Biochemist: The target is tubulin-specific chaperone A from grasses (Poaceae): MATLRNLKIKTSTCKRIVKELRSYEKEVEKEAAKTADMKEKGADPYDLKQQENVLAESRMMVPDCHKRLETALADLKATLAELKESNEQGAEIGEAESTITEVEAVVKPTED

The starting binder is an antibody Fv: VH: QVQLVQSGAEVKKPGASVKVSCKASGYTFDFYYMNWVRQATGQGLEWMGWMEVGIGYTGYAQKFQGRVTMTRNTSISTAYMELSSLRSEDTAVYYCARESEEPVLEDLGAMGVWGQGTTVTVSS VL: QSVLTQPPSVSAAPGQKVTISCSGSSSYLSLRGVYWYQQLPGTAPKLLIYSNNKRPSGIPDRFSGSKSGTSATLGITGLQTGDEADYYCGTPEKPYFRNRVFGGGTKLTVL

The predicted pose of the binder on its target:
């Protein structure tokens, strides 16, 4: 049975994953810039290869976060729907709705 | 008081499985990531994997992929680690450890609360 | 794949200070927070330092941490015999950001 406590937990889970995704996106930007700078400056081929591997692996974390976020979002939505069907009230409802809006904006840009 | 209490010592034969439990108290179990770390006698710490307790998502260290399963029962605030196809090299103390609730880039993976450890001995 | 490197042992007299180093590739230490754990004999590890230089509540200020480039350092001042323990650095593993890696550990002996 869904509770307002469960809803708050699932909302918090989504928020944590968004923070992680933003952190990985920033890391990818930093690693890509470092890789480009190394190429421009003619870095040692071994060092450049190691840096390219770092960048490639950083990039893999972004799709992983999206997959985790889609799972968490579906779970949050299901919990919210059950509570609304039961006419539950509380600040947790508004927080969940705001979080769903934020998360959907994050996952939807990949369509185009 | 935040606390992780693990199940008791186990003695197993090679080829068997072991399932260690970790009961949490004093905090909201579902909000935090749970890690499992082991340590063979006289050796260093070895990370085994983690679980996002709220959604049940797991990530396992490559070395243990295929042999380890991490689960939880949120109604009793308990995490579990099961290691199968045991070998003598798996003899170790196994710890559960709670991850910090608000990660920032530089402190991802900090483990602030540790269980007391569960000794698993694998011998024929 | 990169491993965090620590000296296997260090020693100093009571009242003195000691440092313990942790070295890794630039990918580990230039981008990531470093954590330090103390493990007293027969006990579970305890978090001493997180985010390079921050102390959890209850850790005295004679324990300090720093990071510069590809190196991190745990400093312990006013050494006590009760500080005799194994010390581990840790940080997320490149290229698996969800993976955790520990240094090999440093045994501190207080003579």
């Amino acid at each position: 049975m869904a509770t307002l406590r469960n809803l708050k937990i699932k909302t918090s889970t989504c928020k944590r994953i968004v923070k992680e995704l933003r952190s990985y996106e920033k890391e990818v930007e930093k690693e890509a810039a470092k890789t480009a700078d190394m190429k421009e400056k003619g870095a040692d081929p071994y060092d450049l290869k190691q840096q390219e591997n770092v960048l490639a692996e950083s990039r893999m974390m972004v799709p992983d976060c999206h997959k985790r976020l889609e799972t968490a979002l579906a779970d949050l939505k299901a919990t919210l729907a059950e509570l609304k069907e039961s006419n539950e009230q509380g600040a947790e409802i508004g927080e969940a709705e705001s979080t769903i809006t934020e998360v959907e904006a994050v996952v939807k840009p990949t369509e185009d | 008081q935040v606390q992780l209490v693990q199940s008791g010592a186990e003695v197993k034969k090679p080829g068997a499985s072991v399932k260690v439990s970790c009961k949490a108290s004093g905090y909201t179990f579902d909000f935090y990531y749970m890690n499992w770390v082991r340590q063979a006698t006289g050796q260093g710490l070895e990370w085994m994997g983690w679980m996002e307790v709220g959604i049940g998502y797991t990530g396992y260290a490559q070395k243990f992929q295929g042999r380890v399963t991490m689960t939880r029962n949120t109604s009793i605030s308990t995490a579990y680690m099961e290691l199968s196809s045991l070998r003598s090299e798996d003899t170790a103390v196994y710890y559960c450890a709670r991850e910090s609730e608000e990660p920032v880039l530089e402190d991802l993976g900090a483990m602030g609360v540790w269980g007391q450890g569960t000794t698993v001995t694998v011998s024929s | 794949q990169s491993v965090l490197t620590q000296p296997p042992s260090v020693s100093a007299a009571p009242g003195q200070k000691v440092t313990i180093s942790c070295s890794g590739s630039s990918s580990y230490l230039s981008l990531r927070g470093v954590y330090w754990y103390q493990q007293l004999p027969g006990t579970a590890p305890k978090l001493l330092i997180y985010s390079n230089n921050k102390r959890p509540s209850g850790i005295p200020d004679r324990f300090s941490g720093s990071k510069s480039g590809t190196s991190a350092t745990l400093g312990i001042t006013g050494l006590q015999t009760g500080d005799e323990a194994d010390y581990y650095c840790g940080t997320p593993e490149k290229p698996y950001f969800r993976n955790r890696v520990f240094g090999g550990g440093t045994k501190l002996t207080v003579l």

Where does it sit?

Structural biologist: On a helical surface. All structures and outcomes here are computed predictions, plausible but unmeasured. Numbering runs sequentially along each chain; binder residues carry VH or VL, and unlabelled ones are the target's. VH loops cover I9, S12, T13 and the charged R16, E20 and R68. VL loops meet the acidic E27, E31 and E57, along with Y24, V54 and M61.

Biochemist: Round one combines VH D30E, VH L105W and VL K94R. What happens?

Structural biologist: The combination is predicted to improve binding and becomes the working design, the basis for comparison until something beats it. VL R94 keeps lysine's salt bridges to E27 and E31 and its contact with V54, adding a hydrogen bond to S58. The larger VH W105 reaches K26 as well as S23, while VH E30 still rests against I9. Either new contact could contribute.

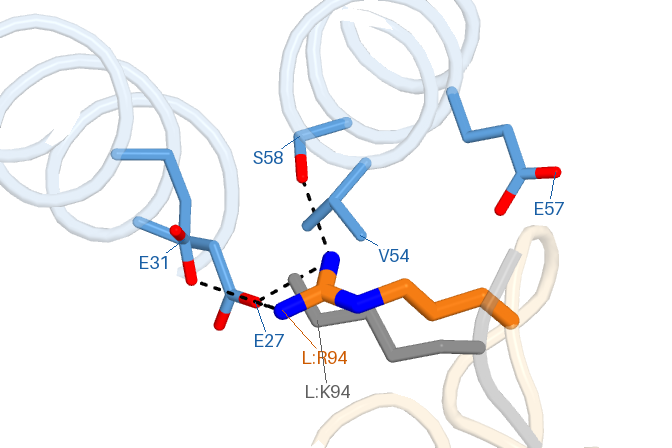
VL K94R among target E27, E31, V54, E57 and S58, with the old side chain gray, the new one orange and target residues blue. The close-ups each come from a single predicted structure, whose polar contacts are dashed; the text follows the consensus of the predictions, so the two can differ.

Biochemist: What about VH E99D, VH L108P and VL P95I?

Structural biologist: Together they are predicted to impair binding. VH E99 forms a salt bridge with R16 that the shorter aspartate loses, although VH E52 picks one up. VL I95 touches E57 and S58 where proline touches E57 and M60. Neither residue at VH 108 has a stable contact, but adding and removing prolines may reshape the loops.

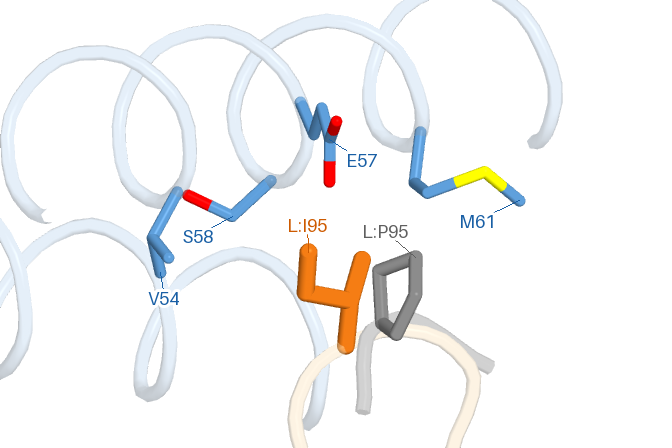
VL P95I near target V54, E57, S58 and M61, with the old binder overlaid on the new pose.

Biochemist: And VH Y33F with VL Y96F and VL R98S?

Structural biologist: This round is predicted to impair binding. Lacking the hydroxyl, VH F33 stays against R16 but loses hydrogen bonds to E20 and R68. VL 96 moves from M61 to D64, and VL F97 leaves Y24. VL S98 hydrogen-bonds to E57, removing a positive charge near R16 and R68 but also a salt bridge to E20. Lost polar pairing probably outweighs that relief.

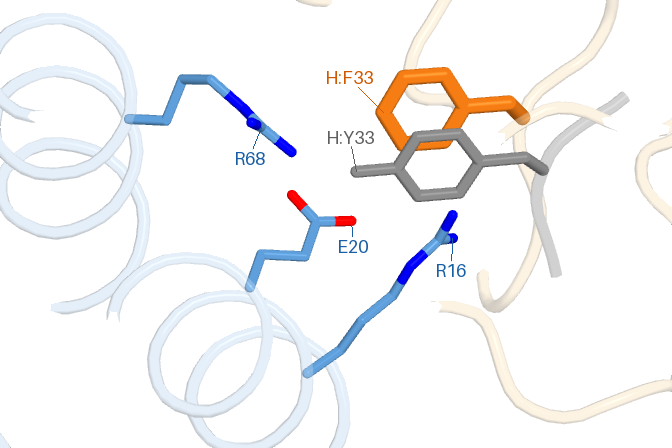
VH Y33F beside target R16, E20 and R68.

Biochemist: What does VH P103G do alone?

Structural biologist: It is predicted to impair binding. Proline only grazes R16 and K19, and glycine has no lasting contact, while VL Y96 gains one with M60. Such small differences explain little; proline's ring may hold the loop in a useful shape.

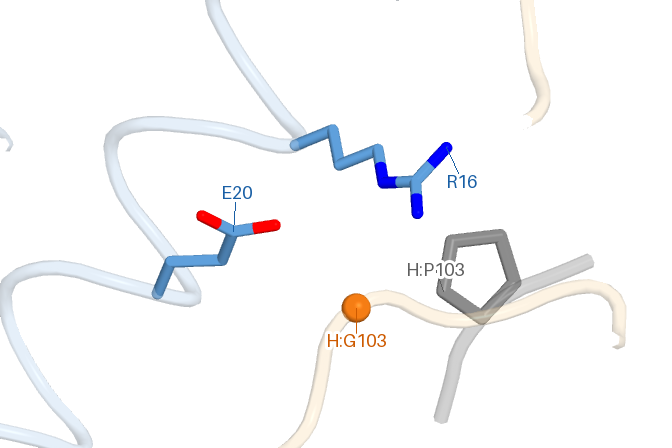
VH P103G near target R16 and E20, with the old binder overlaid on the new pose.

Biochemist: How does VL Y96D fare?

Structural biologist: Impaired binding is the prediction. Tyrosine lies against M61, which aspartate scarcely reaches. Elsewhere, VH E30 gains a salt bridge to R5, VH F31 meets K8, and VH I55 trades A72 for T13. A small, charged side chain seems a poor substitute for a ring beside methionine.

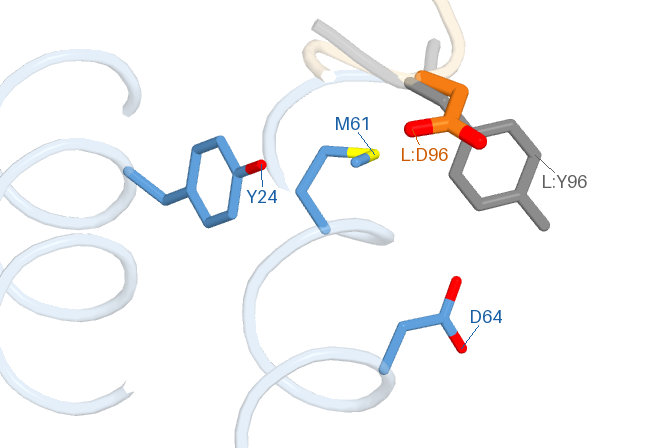
VL Y96D with target Y24, M61 and D64.

Biochemist: Round six is VH E52D. What follows?

Structural biologist: Predicted binding is essentially unchanged, so the working design keeps glutamate. Aspartate retains the R68 salt bridge, loses contact with I17 and pairs with R16, while VH E99 loses its own bridge to R16. The gains and losses may cancel.

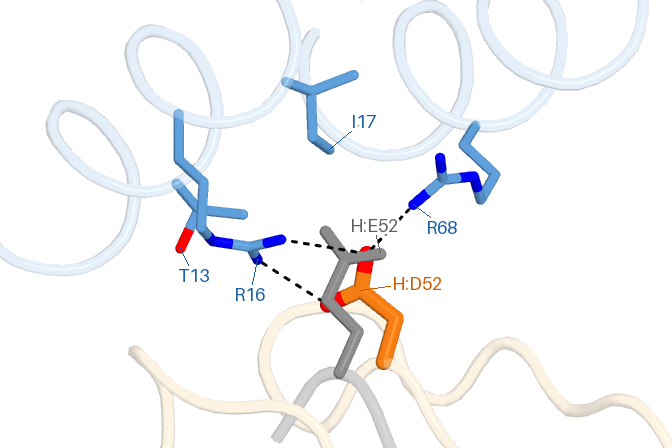
VH E52D among target T13, R16, I17 and R68.

Biochemist: Suppose VH Y33F comes with VL S27D and VL Y96E?

Structural biologist: That set is predicted to impair binding. VH F33 again lacks the hydrogen bonds to E20 and R68, VL E96 loses M61, and VL D27 gives up serine's faint contact with V54. Adding acids near an acidic surface may also cost something, but the edits cannot be separated.

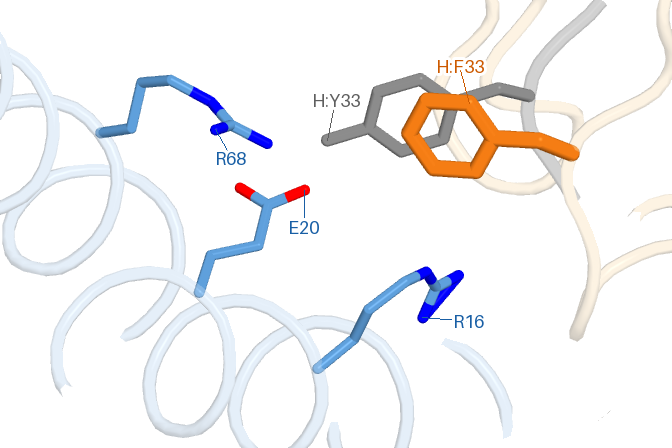
VH Y33F with target R16, E20 and R68.

Biochemist: What of VL S27F, VL R32S and VL Y96E?

Structural biologist: They are predicted to impair binding severely. In the working design, VL S27 brushes V54, VL R32 lightly touches Y24 and E27, and VL Y96 rests on M61. The variant cannot be placed reliably, so its contacts are unknown. Removing a positive charge and adding a negative one plausibly suits this acidic region badly.

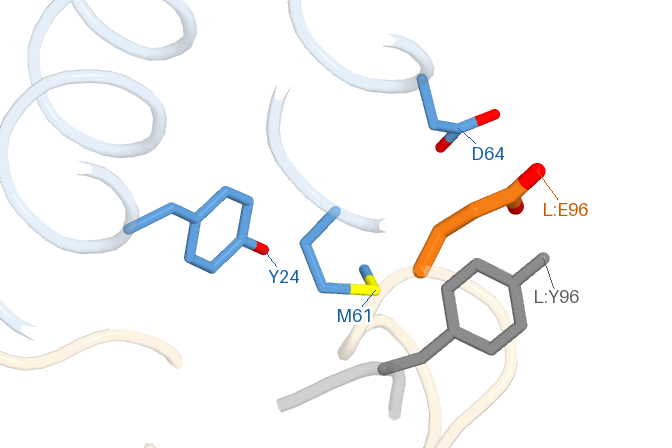
VL Y96E with target Y24, M61 and D64.

Biochemist: And VL R100T by itself?

Structural biologist: This edit is predicted to improve binding and joins the working design. Neither side chain contacts the target consistently. Elsewhere, VH F31 gains K8, VL F97 gains S23, and VH I55 leaves A72. The contacts offer no clear explanation; an indirect effect on the loop is possible.

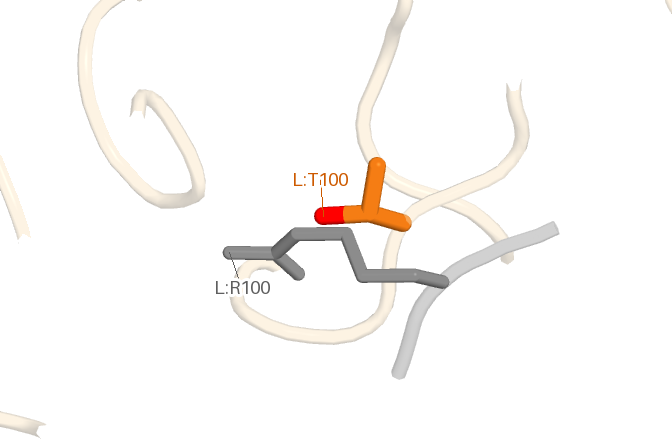
VL R100T, with no target residue close enough to draw.

Biochemist: Round ten brings VH F31L, VH W105L and VL Y28N. What is the result?

Structural biologist: They are predicted to improve binding greatly, and all enter the working design. The pose shifts. VH L31 sits against S12 and T13 where phenylalanine covers K8, I9 and S12, and the backbone hydrogen bond to R16 persists. The restored VH L105 lies along S23, Y24 and E27 instead of S23 and K26, and VH I55 settles against R68, T71 and A72.

There are losses too: VL N28 lacks tyrosine's packing and hydrogen bond with Q50, VH Y33 loses its bond to E20, and VL R94 leaves E27 and V54. Smaller side chains may allow a better overall fit, though no single edit can take the credit.

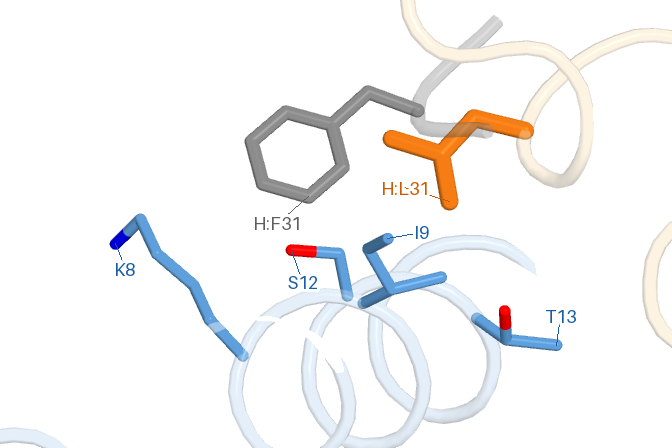
VH F31L beside target K8, I9, S12 and T13.

Biochemist: How about VH I55M, VH L108V and VL L31M?

Structural biologist: These are predicted to impair binding. The pose moves, with VH M55 touching T13 instead of R68, T71 and A72. VL M31 exchanges V54 for E27 and E31, and VH V108 loses a glancing contact with Y24. VH Y33 and VH E52 both lose their bonds to R68. New salt bridges, VH E30 to R5 and VL R94 to E27, apparently fail to compensate.

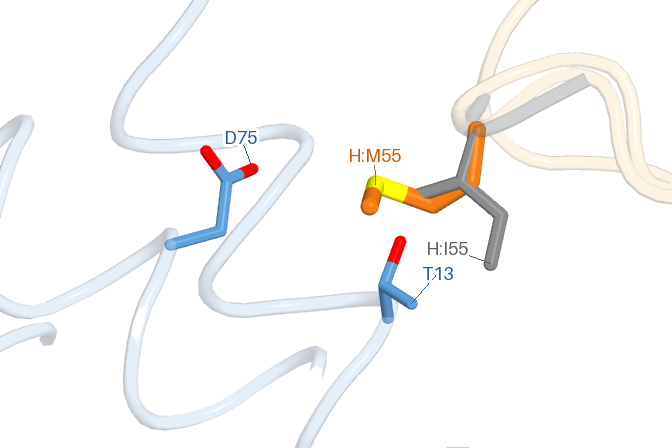
VH I55M near target T13 and D75, with the old binder overlaid on the new pose.

Biochemist: What does VH E52D do in this working design?

Structural biologist: Here it is predicted to impair binding. Aspartate again bridges R16 and R68 while VH E99 loses R16. This time glutamate's packing against R68 also goes, as does that of VH Y57 against K67 and T71, although VH L31 gains I9. Those losses may explain why a previously neutral edit now carries a cost.

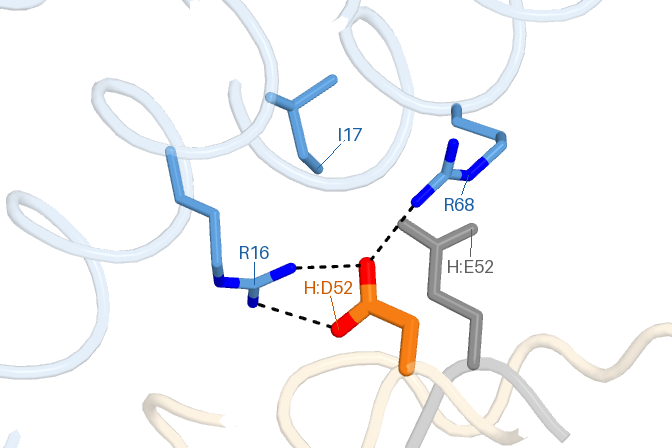
VH E52D with target R16, I17 and R68.

Biochemist: And VH L31F, VH E99D and VH L105P?

Structural biologist: The prediction is sharply impaired binding. VH F31 returns to K8, I9 and S12, VH D99 loses the R16 salt bridge, and VH P105 keeps S23 but loses Y24 and E27. In the shifted pose, VH I55 leaves R68, and VH Y57 loses K67 and its hydrogen bond to T71. Recovered bonds from VH Y33 to E20 and VL R94 to E27 seem insufficient. Proline might also distort the loop.

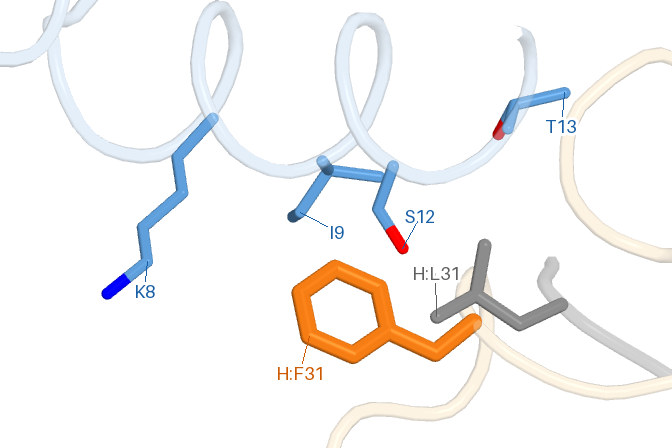
VH L31F beside target K8, I9, S12 and T13.

Biochemist: What if VH L31F and VH E99D come with VH G54D?

Structural biologist: Binding is predicted to stay about level, and the working design stands. The pose shifts: VH F31 trades T13 for I9, VH D99 loses R16, and VH E52 and VH I55 lose interactions with R68. But where glycine has no stable contact, VH D54 nestles against I9, K10 and T13, forming a salt bridge with K10 and a hydrogen bond with T13. These may offset the losses, helped by VH E30 pairing with R5.

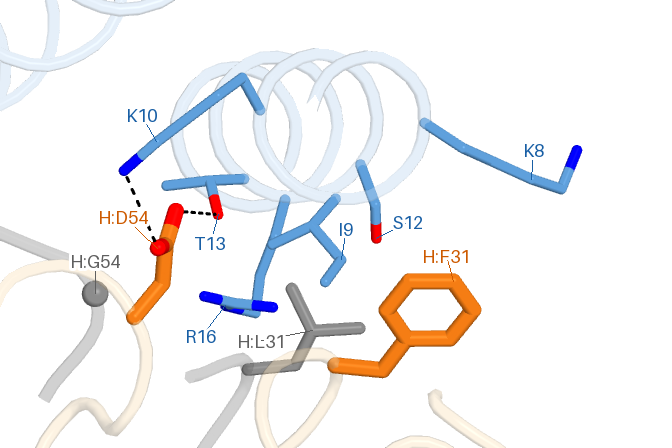
VH L31F and VH G54D among target K8, I9, K10, S12, T13 and R16.

Biochemist: Which design comes out best overall?

Structural biologist: The one from round ten, predicted to bind far better than the start. It carries VH D30E, VH F31L, VL Y28N, VL K94R and VL R100T: VH: QVQLVQSGAEVKKPGASVKVSCKASGYTFELYYMNWVRQATGQGLEWMGWMEVGIGYTGYAQKFQGRVTMTRNTSISTAYMELSSLRSEDTAVYYCARESEEPVLEDLGAMGVWGQGTTVTVSS VL: QSVLTQPPSVSAAPGQKVTISCSGSSSNLSLRGVYWYQQLPGTAPKLLIYSNNKRPSGIPDRFSGSKSGTSATLGITGLQTGDEADYYCGTPERPYFRNTVFGGGTKLTVL

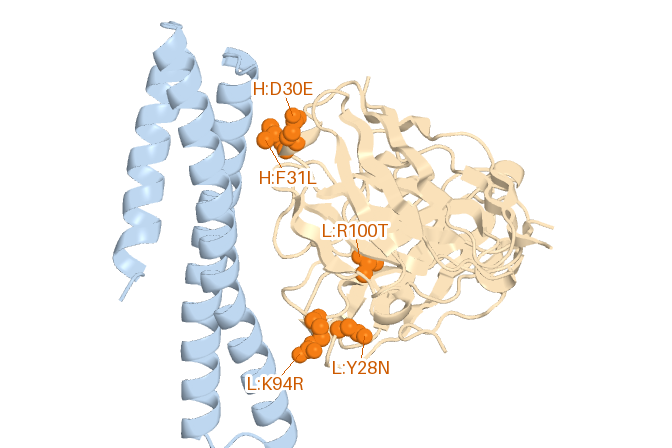
The final complex, with the target pale blue, the binder pale orange and side chains that differ from the start as orange spheres.

Biochemist: So what does this target want from a binder?

Structural biologist: The predictions favor acids facing its arginines, with glutamate at VH 52 for R68 and at VH 99 for R16. Tyrosines combine packing with hydrogen bonds: VH Y33 at R16 and R68, VH Y57 at T71, and VL Y96, which in this confidently modelled interface lies against Y24 and M61 and bonds to E27 and E31. Branched hydrophobic side chains fit the helices, with leucine at VH 31 and VH 105 and isoleucine at VH 55. Arginines at VL 32, VL 94 and VL 98 pair with E27, E57 and E20 respectively, while away from the target, VL 100 does better as threonine.

Single edits argue against glycine replacing VH P103, aspartate at VL 96 and, in the best design, aspartate at VH 52. Less directly, combined edits argue against removing the VH Y33 hydroxyl, putting proline at VH 105, or loosening the hold on R16 and R68 without compensating contacts.